Client: The target is a PORR domain-containing protein from Glycine subgen. Soja, with this sequence: MLNTRVDKLHTKVLFMQELGFLYEKALRACARLPAIFGYDVENNLWPKFVYLVKEMERDLEELNRFPQYFGFSLKERIVPRHLHLKERGVRIPLNRMLMWGNEKFYAKWK

The starting minibinder is: QPVRSAEELKALLSEDEKELLFKLMKQNTPQSRRAFFNFARHRIGFSAEEAFSLMEKFSELVKESQ

In silico complex, binder last:
């Protein structure tokens, strides 16, 4: 049990490095999103990474600037908002896409 | 001595994997290239030599698509 938290941190740092983060940046990204210890790599984090690259076609540098991306629900926020903006031909930074609540976001992007 | 050819390596990939790797190579930044390499090495399980060979192949595919 005492090693489980250290193993989870190590696993998440390795995950960030698999995404091309250098080690120091991987540590900083995990520190900026402490809830990451609770996220499953294969069923939560990895699908979000794949969606960002394949569907949103975003540069990975955006994850360096906004690692909190992984803290948002893929199904309830990331996907619906991406599709909403795509229908309108709009591309905005991830923080502006994701940090607002639903009312403010959808009012802005009618 | 000869490892699997780039064509053989590409043939082992699913369509989803090919699309992901193509888009990572298309970004062509130091970070996206490291992500490509690490995916090939650690998630697919190719050797380092095979991962580099695959990167070279996908770089050519990206250039042909432009």
């Amino acid at each position: 049990m005492l090693n489980t938290r250290v193993d989870k941190l190590h696993t998440k740092v390795l995950f960030m490095q698999e995404l091309g983060f250098l080690y120091e940046k991987a540590l900083r990204a995990c520190a900026r999103l402490p809830a990451i210890f609770g996220y499953d790599v294969e069923n939560n984090l990895w699908p979000k990474f794949v969606y960002l690259v394949k569907e949103m076609e975003r540069d990975l540098e955006e994850l360096n600037r906004f690692p909190q991306y992984f803290g948002f629900s893929l199904k309830e926020r990331i996907v619906p908002r991406h599709l909403h903006l795509k229908e309108r031909g709009v591309r905005i930074p991830l923080n502006r896409m994701l940090m607002w609540g639903n009312e403010k976001f959808y009012a802005k992007w009618k | 001595q000869p490892v699997r050819s780039a064509e053989e390596l590409k043939a082992l990939l699913s369509e989803d994997e090919k699309e992901l790797l193509f888009k990572l190579m298309k970004q062509n930044t130091p970070q996206s290239r490291r992500a490509f390499f690490n995916f090939a090495r650690h998630r697919i399980g190719f050797s380092a030599e095979e991962a580099f060979s695959l990167m070279e192949k996908f770089s050519e595919l990206v250039k042909e698509s432009q």

Consultant: Every structure and outcome here reflects a computed picture of the interface rather than a laboratory measurement.

Client: What does p.Leu20Trp do in the binder's second helix?

Consultant: It is expected to hurt badly. Leu20 nestles against target Trp46, Val53 and Lys54, whereas the tryptophan variant has no reliable placement. The larger ring probably does not fit, and the starting design remains the parent.

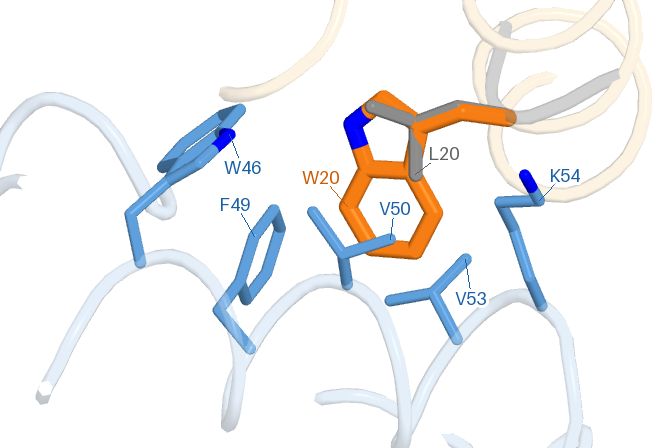
p.Leu20Trp overlaid on the parent's pose near target Trp46, Val53 and Lys54, with the old side chain gray, the new orange and target residues blue. In every panel, a dashed line is a polar contact in that particular model; a bond that most other predictions lack is treated as absent in the text.

Client: And p.Lys23Trp, a turn along?

Consultant: Predicted binding is sharply reduced. Lys23 forms a salt bridge with target Glu57 and a hydrogen bond to the target's Lys54 backbone. Tryptophan lacks the charged amine suited to both, and the docking becomes uncertain.

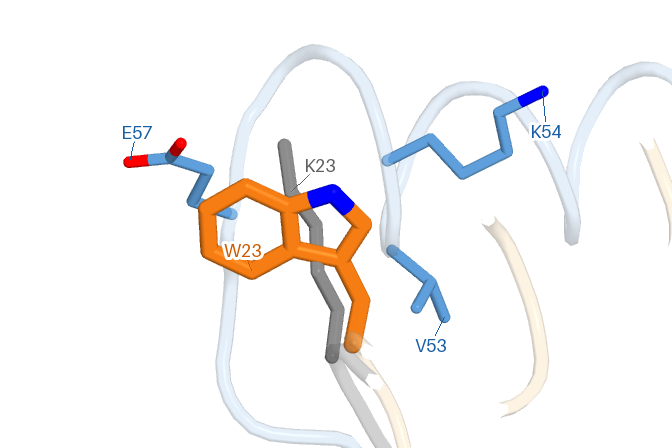
p.Lys23Trp beside target Val53, Lys54 and Glu57.

Client: What about p.Arg43Glu in the third helix?

Consultant: The modelled interface deteriorates greatly. Arg43 pairs with target Glu18 and Glu42 while resting on Trp46. Glutamate keeps only the ring contact and is likely repelled by those acids. A new hydrogen bond from binder His42 to target Glu18 does not compensate.

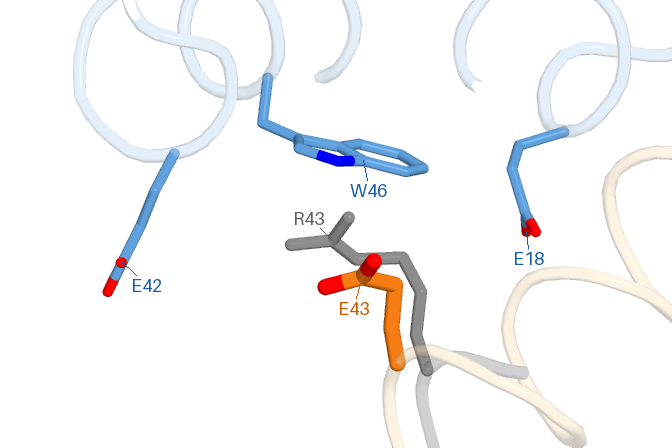
p.Arg43Glu with target Glu18, Glu42 and Trp46.

Client: How does p.Gln31Ser fare in that helix?

Consultant: It makes a much poorer predicted binder. Gln31 hydrogen-bonds to the target's Leu19 backbone and to Asn64, and lies against Gly20 and Leu60. Serine retains just the Leu60 contact, apparently too short to reach the rest.

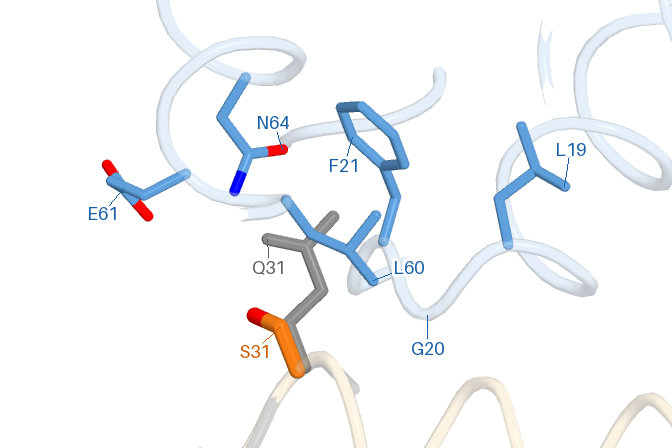
p.Gln31Ser among target Leu19, Gly20, Leu60 and Asn64.

Client: Back in helix two, what of p.Gln27Glu?

Consultant: This is predicted to be very harmful. Gln27 hydrogen-bonds to the backbone of target Arg58 and Leu60 and touches Asp59. Glutamate has nearly the same shape, yet yields no dependable pose, plausibly because it cannot donate hydrogen bonds and brings negative charge near Asp59.

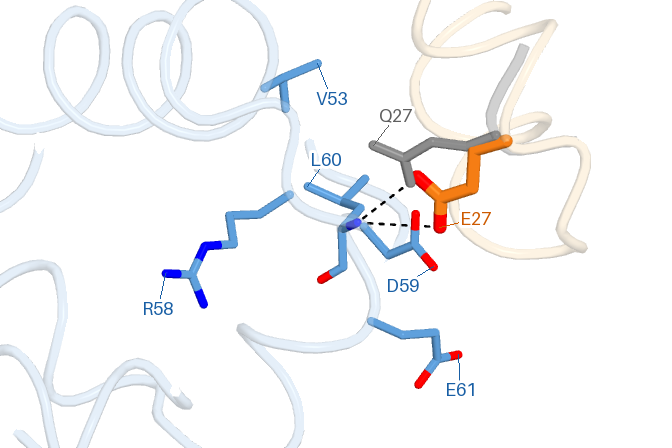
p.Gln27Glu near target Arg58, Asp59 and Leu60.

Client: And p.Asn38Asp in helix three?

Consultant: Predicted binding is greatly reduced. Asn38 hydrogen-bonds to the target's Gln17 backbone and touches Glu18. Aspartate loses that bond and stays against Glu18, where like charges probably repel. Binder Glu19 also loses its salt bridge to target Lys54, and Leu20 its contact there.

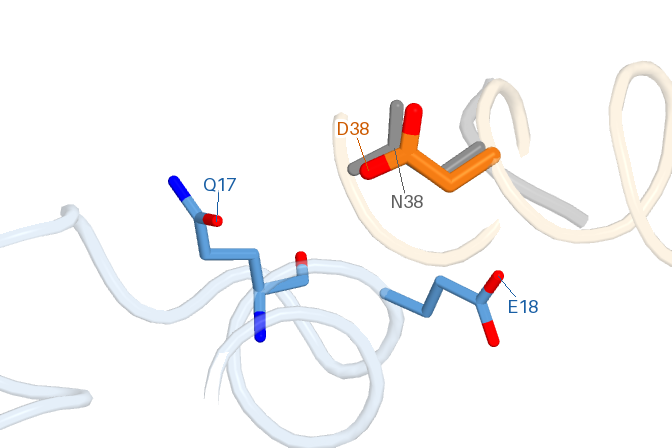
p.Asn38Asp beside target Gln17 and Glu18.

Client: What happens with p.Arg43Lys?

Consultant: It is expected to hurt, though less than glutamate. Lysine keeps target Glu42 and Trp46 but loses the Glu18 salt bridge, and the same two contacts with target Lys54 disappear. Arginine's broad charged tip seems better able to span both acids.

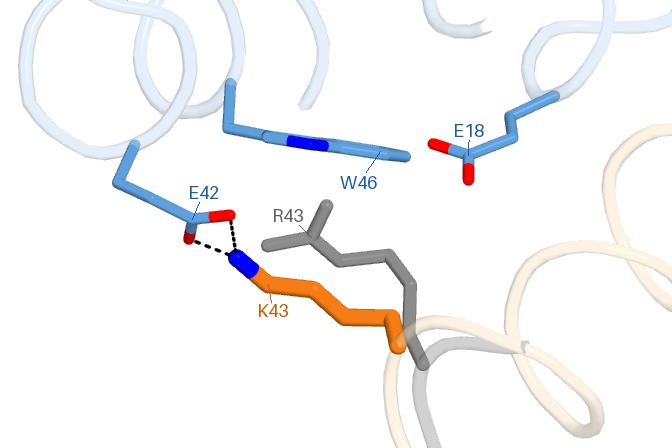
p.Arg43Lys with target Glu18, Glu42 and Trp46.

Client: How about p.Leu24Asp in helix two?

Consultant: The modelled interface deteriorates severely. Leu24 sits against target Val53, and with aspartate the binder finds no convincing position. Burying a charge against that nonpolar side chain is probably costly.

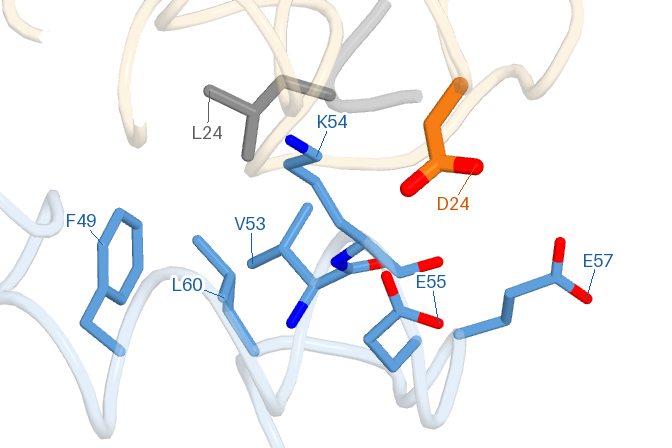
p.Leu24Asp overlaid on the parent's pose near target Phe49, Val53 and Leu60.

Client: What does p.His42Arg do in helix three?

Consultant: Predicted binding is improved, and this variant becomes the parent. Both histidine and arginine only graze target Glu18, so contacts do not explain the gain. Added positive charge near that acid may contribute.

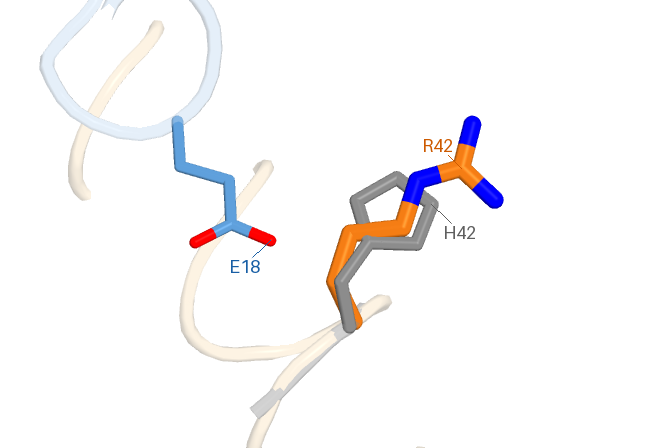
p.His42Arg near target Glu18.

Client: On that parent, what about p.Leu20Gln?

Consultant: It is a far poorer predicted binder. Leucine's fit against target Trp46, Val53 and Lys54 gives way to an unsettled pose. A polar amide likely suits this greasy patch poorly.

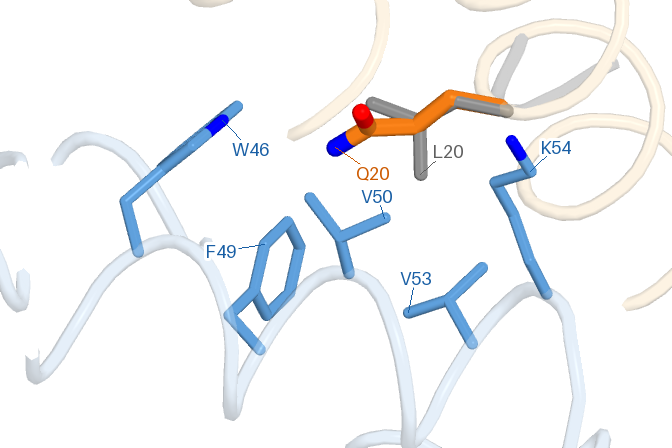
p.Leu20Gln overlaid on the parent's pose by target Trp46, Val53 and Lys54.

Client: And p.Asp16Glu, a turn earlier?

Consultant: Predicted binding is essentially unchanged, so the parent keeps Asp16. Its salt bridge to target Lys54 dwindles to a faint touch with glutamate, while binder Arg43 replaces Asn38 in leaning on target Glu18. The bridge looks dispensable, perhaps because binder Glu19 also pairs with Lys54.

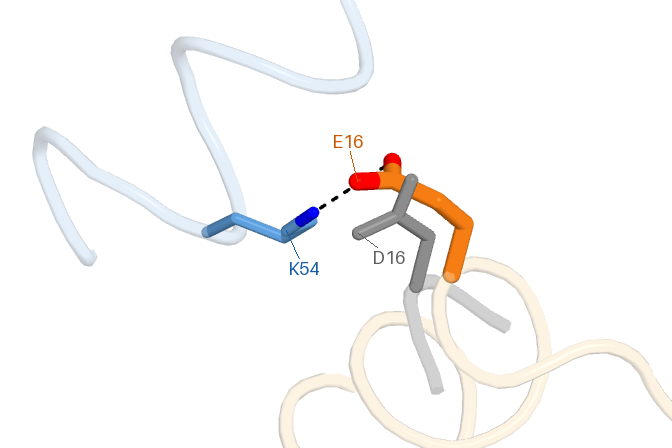
p.Asp16Glu beside target Lys54.

Client: Where does p.Leu20Asn land?

Consultant: It is expected to hurt a great deal. Asparagine is close to leucine in size, yet no trustworthy pose replaces the packing on target Trp46 and Val53. That suggests nonpolar character matters here as well as fit.

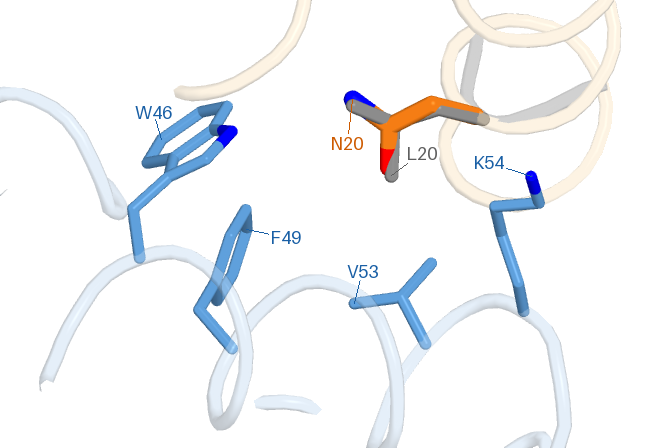
p.Leu20Asn overlaid on the parent's pose near target Trp46, Phe49, Val53 and Lys54.

Client: What of p.Phe52Tyr in the fourth helix?

Consultant: This swap is predicted to be helpful and joins Arg42 in the parent. Neither ring touches the target consistently, so the contacts offer no reason. The added hydroxyl might affect the binder's own fold.

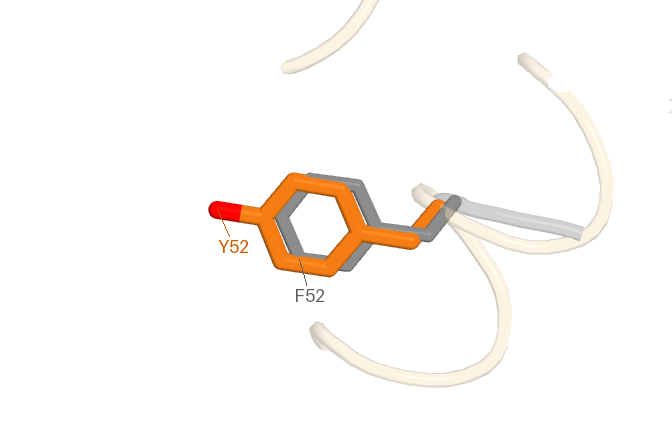
p.Phe52Tyr, with no target residue close enough to draw.

Client: And p.Ile44Ala in helix three?

Consultant: The modelled interface improves, and Ala44 is carried forward too. Neither residue makes lasting contact with the target. Alanine favors helices, which could help the neighboring arginines sit well, but that is conjecture.

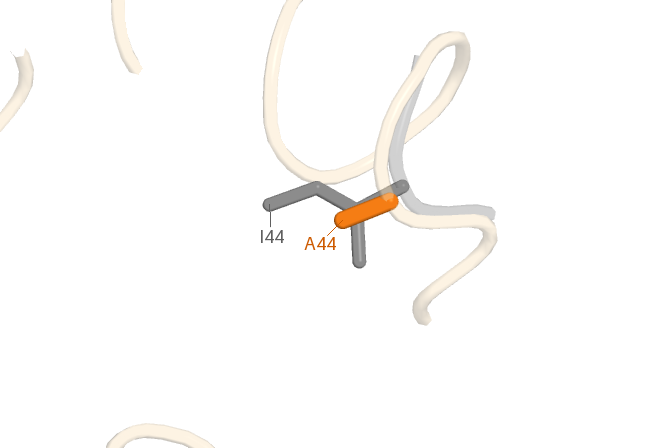
p.Ile44Ala, with no target residue in drawing range.

Client: How does p.Leu20Pro behave?

Consultant: It is predicted to be highly harmful. In the current parent, Leu20 touches target Phe49 as well as Trp46, Val53 and Lys54, while proline leaves the docking unresolved. It probably gives up that packing and distorts the helix, since it lacks a backbone amide hydrogen.

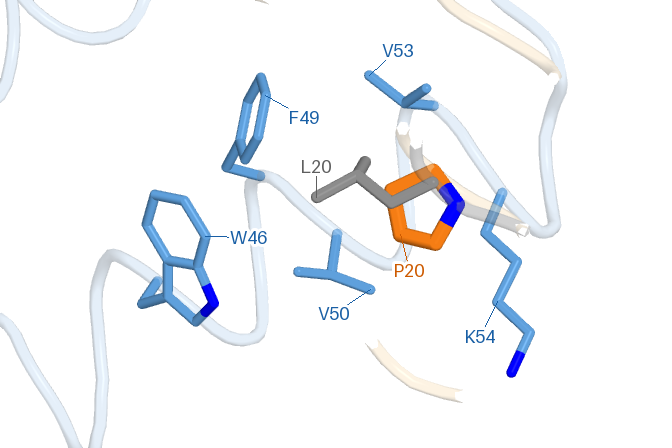
p.Leu20Pro among target Trp46, Phe49, Val53 and Lys54.

Client: What about p.Gln31Arg?

Consultant: Predicted binding is reduced, so Gln31 stays. Arginine keeps target Gly20 and Leu60, reaches Phe21 and forms a salt bridge with Glu61, while binder Leu20 trades target Lys54 for Val50. Like serine, however, it loses the hydrogen bonds to target Leu19 and Asn64, which appear to matter more.

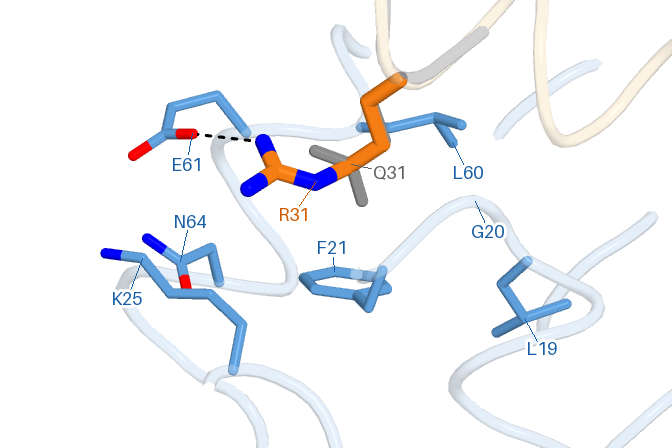
p.Gln31Arg with target Leu19, Gly20, Phe21, Leu60, Glu61 and Asn64.

Client: And p.Glu64Ala in helix four?

Consultant: It is predicted to be harmless, with no clear gain, and is not kept. Neither side chain engages the target steadily, which fits that indifference.

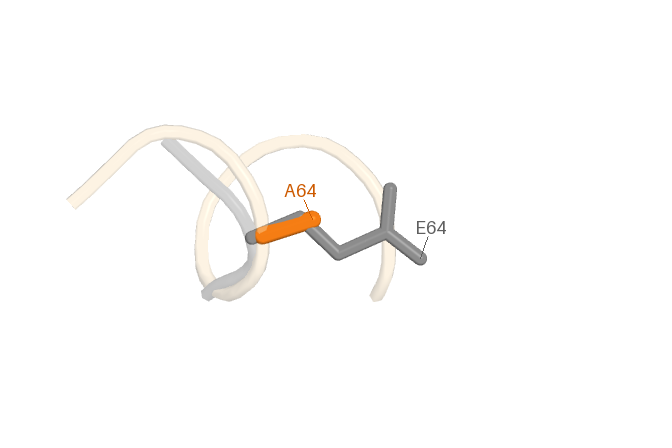
p.Glu64Ala, with no target residue near enough to show.

Client: Which design comes out best overall?

Consultant: The one combining p.His42Arg, p.Phe52Tyr and p.Ile44Ala is a far better predicted binder than the start, with a confidently modelled interface. Its sequence is: QPVRSAEELKALLSEDEKELLFKLMKQNTPQSRRAFFNFARRRAGFSAEEAYSLMEKFSELVKESQ

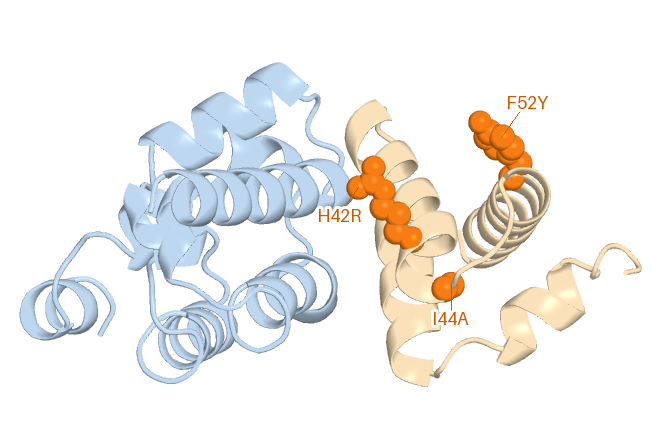
The final complex, with the target pale blue, the binder pale orange and the changed side chains as orange spheres.

Client: So what does this target want from a binder?

Consultant: The predictions favor an interface carried by helices two and three. Binder Leu20 and Leu24 supply nonpolar side chains for the patch around target Trp46, Phe49 and Val53, with binder Phe39 also against Trp46. Gln27, Gln31 and Asn38 offer neutral amides of the right reach to hydrogen-bond with the target's backbone. Positive charges meet the target's acids: Lys23 pairs with Glu57, Arg43 spans Glu18 and Glu42, and Arg42 rests against Glu18 in the final model. Away from the contacts, Ala44 and Tyr52 are favored for unclear reasons.

The predictions argue against acids at binder positions 24, 27, 38 and 43, tryptophan at 20 or 23, and polar amides or proline at 20. They also disfavor giving up Gln31's hydrogen bonds, even in exchange for a salt bridge.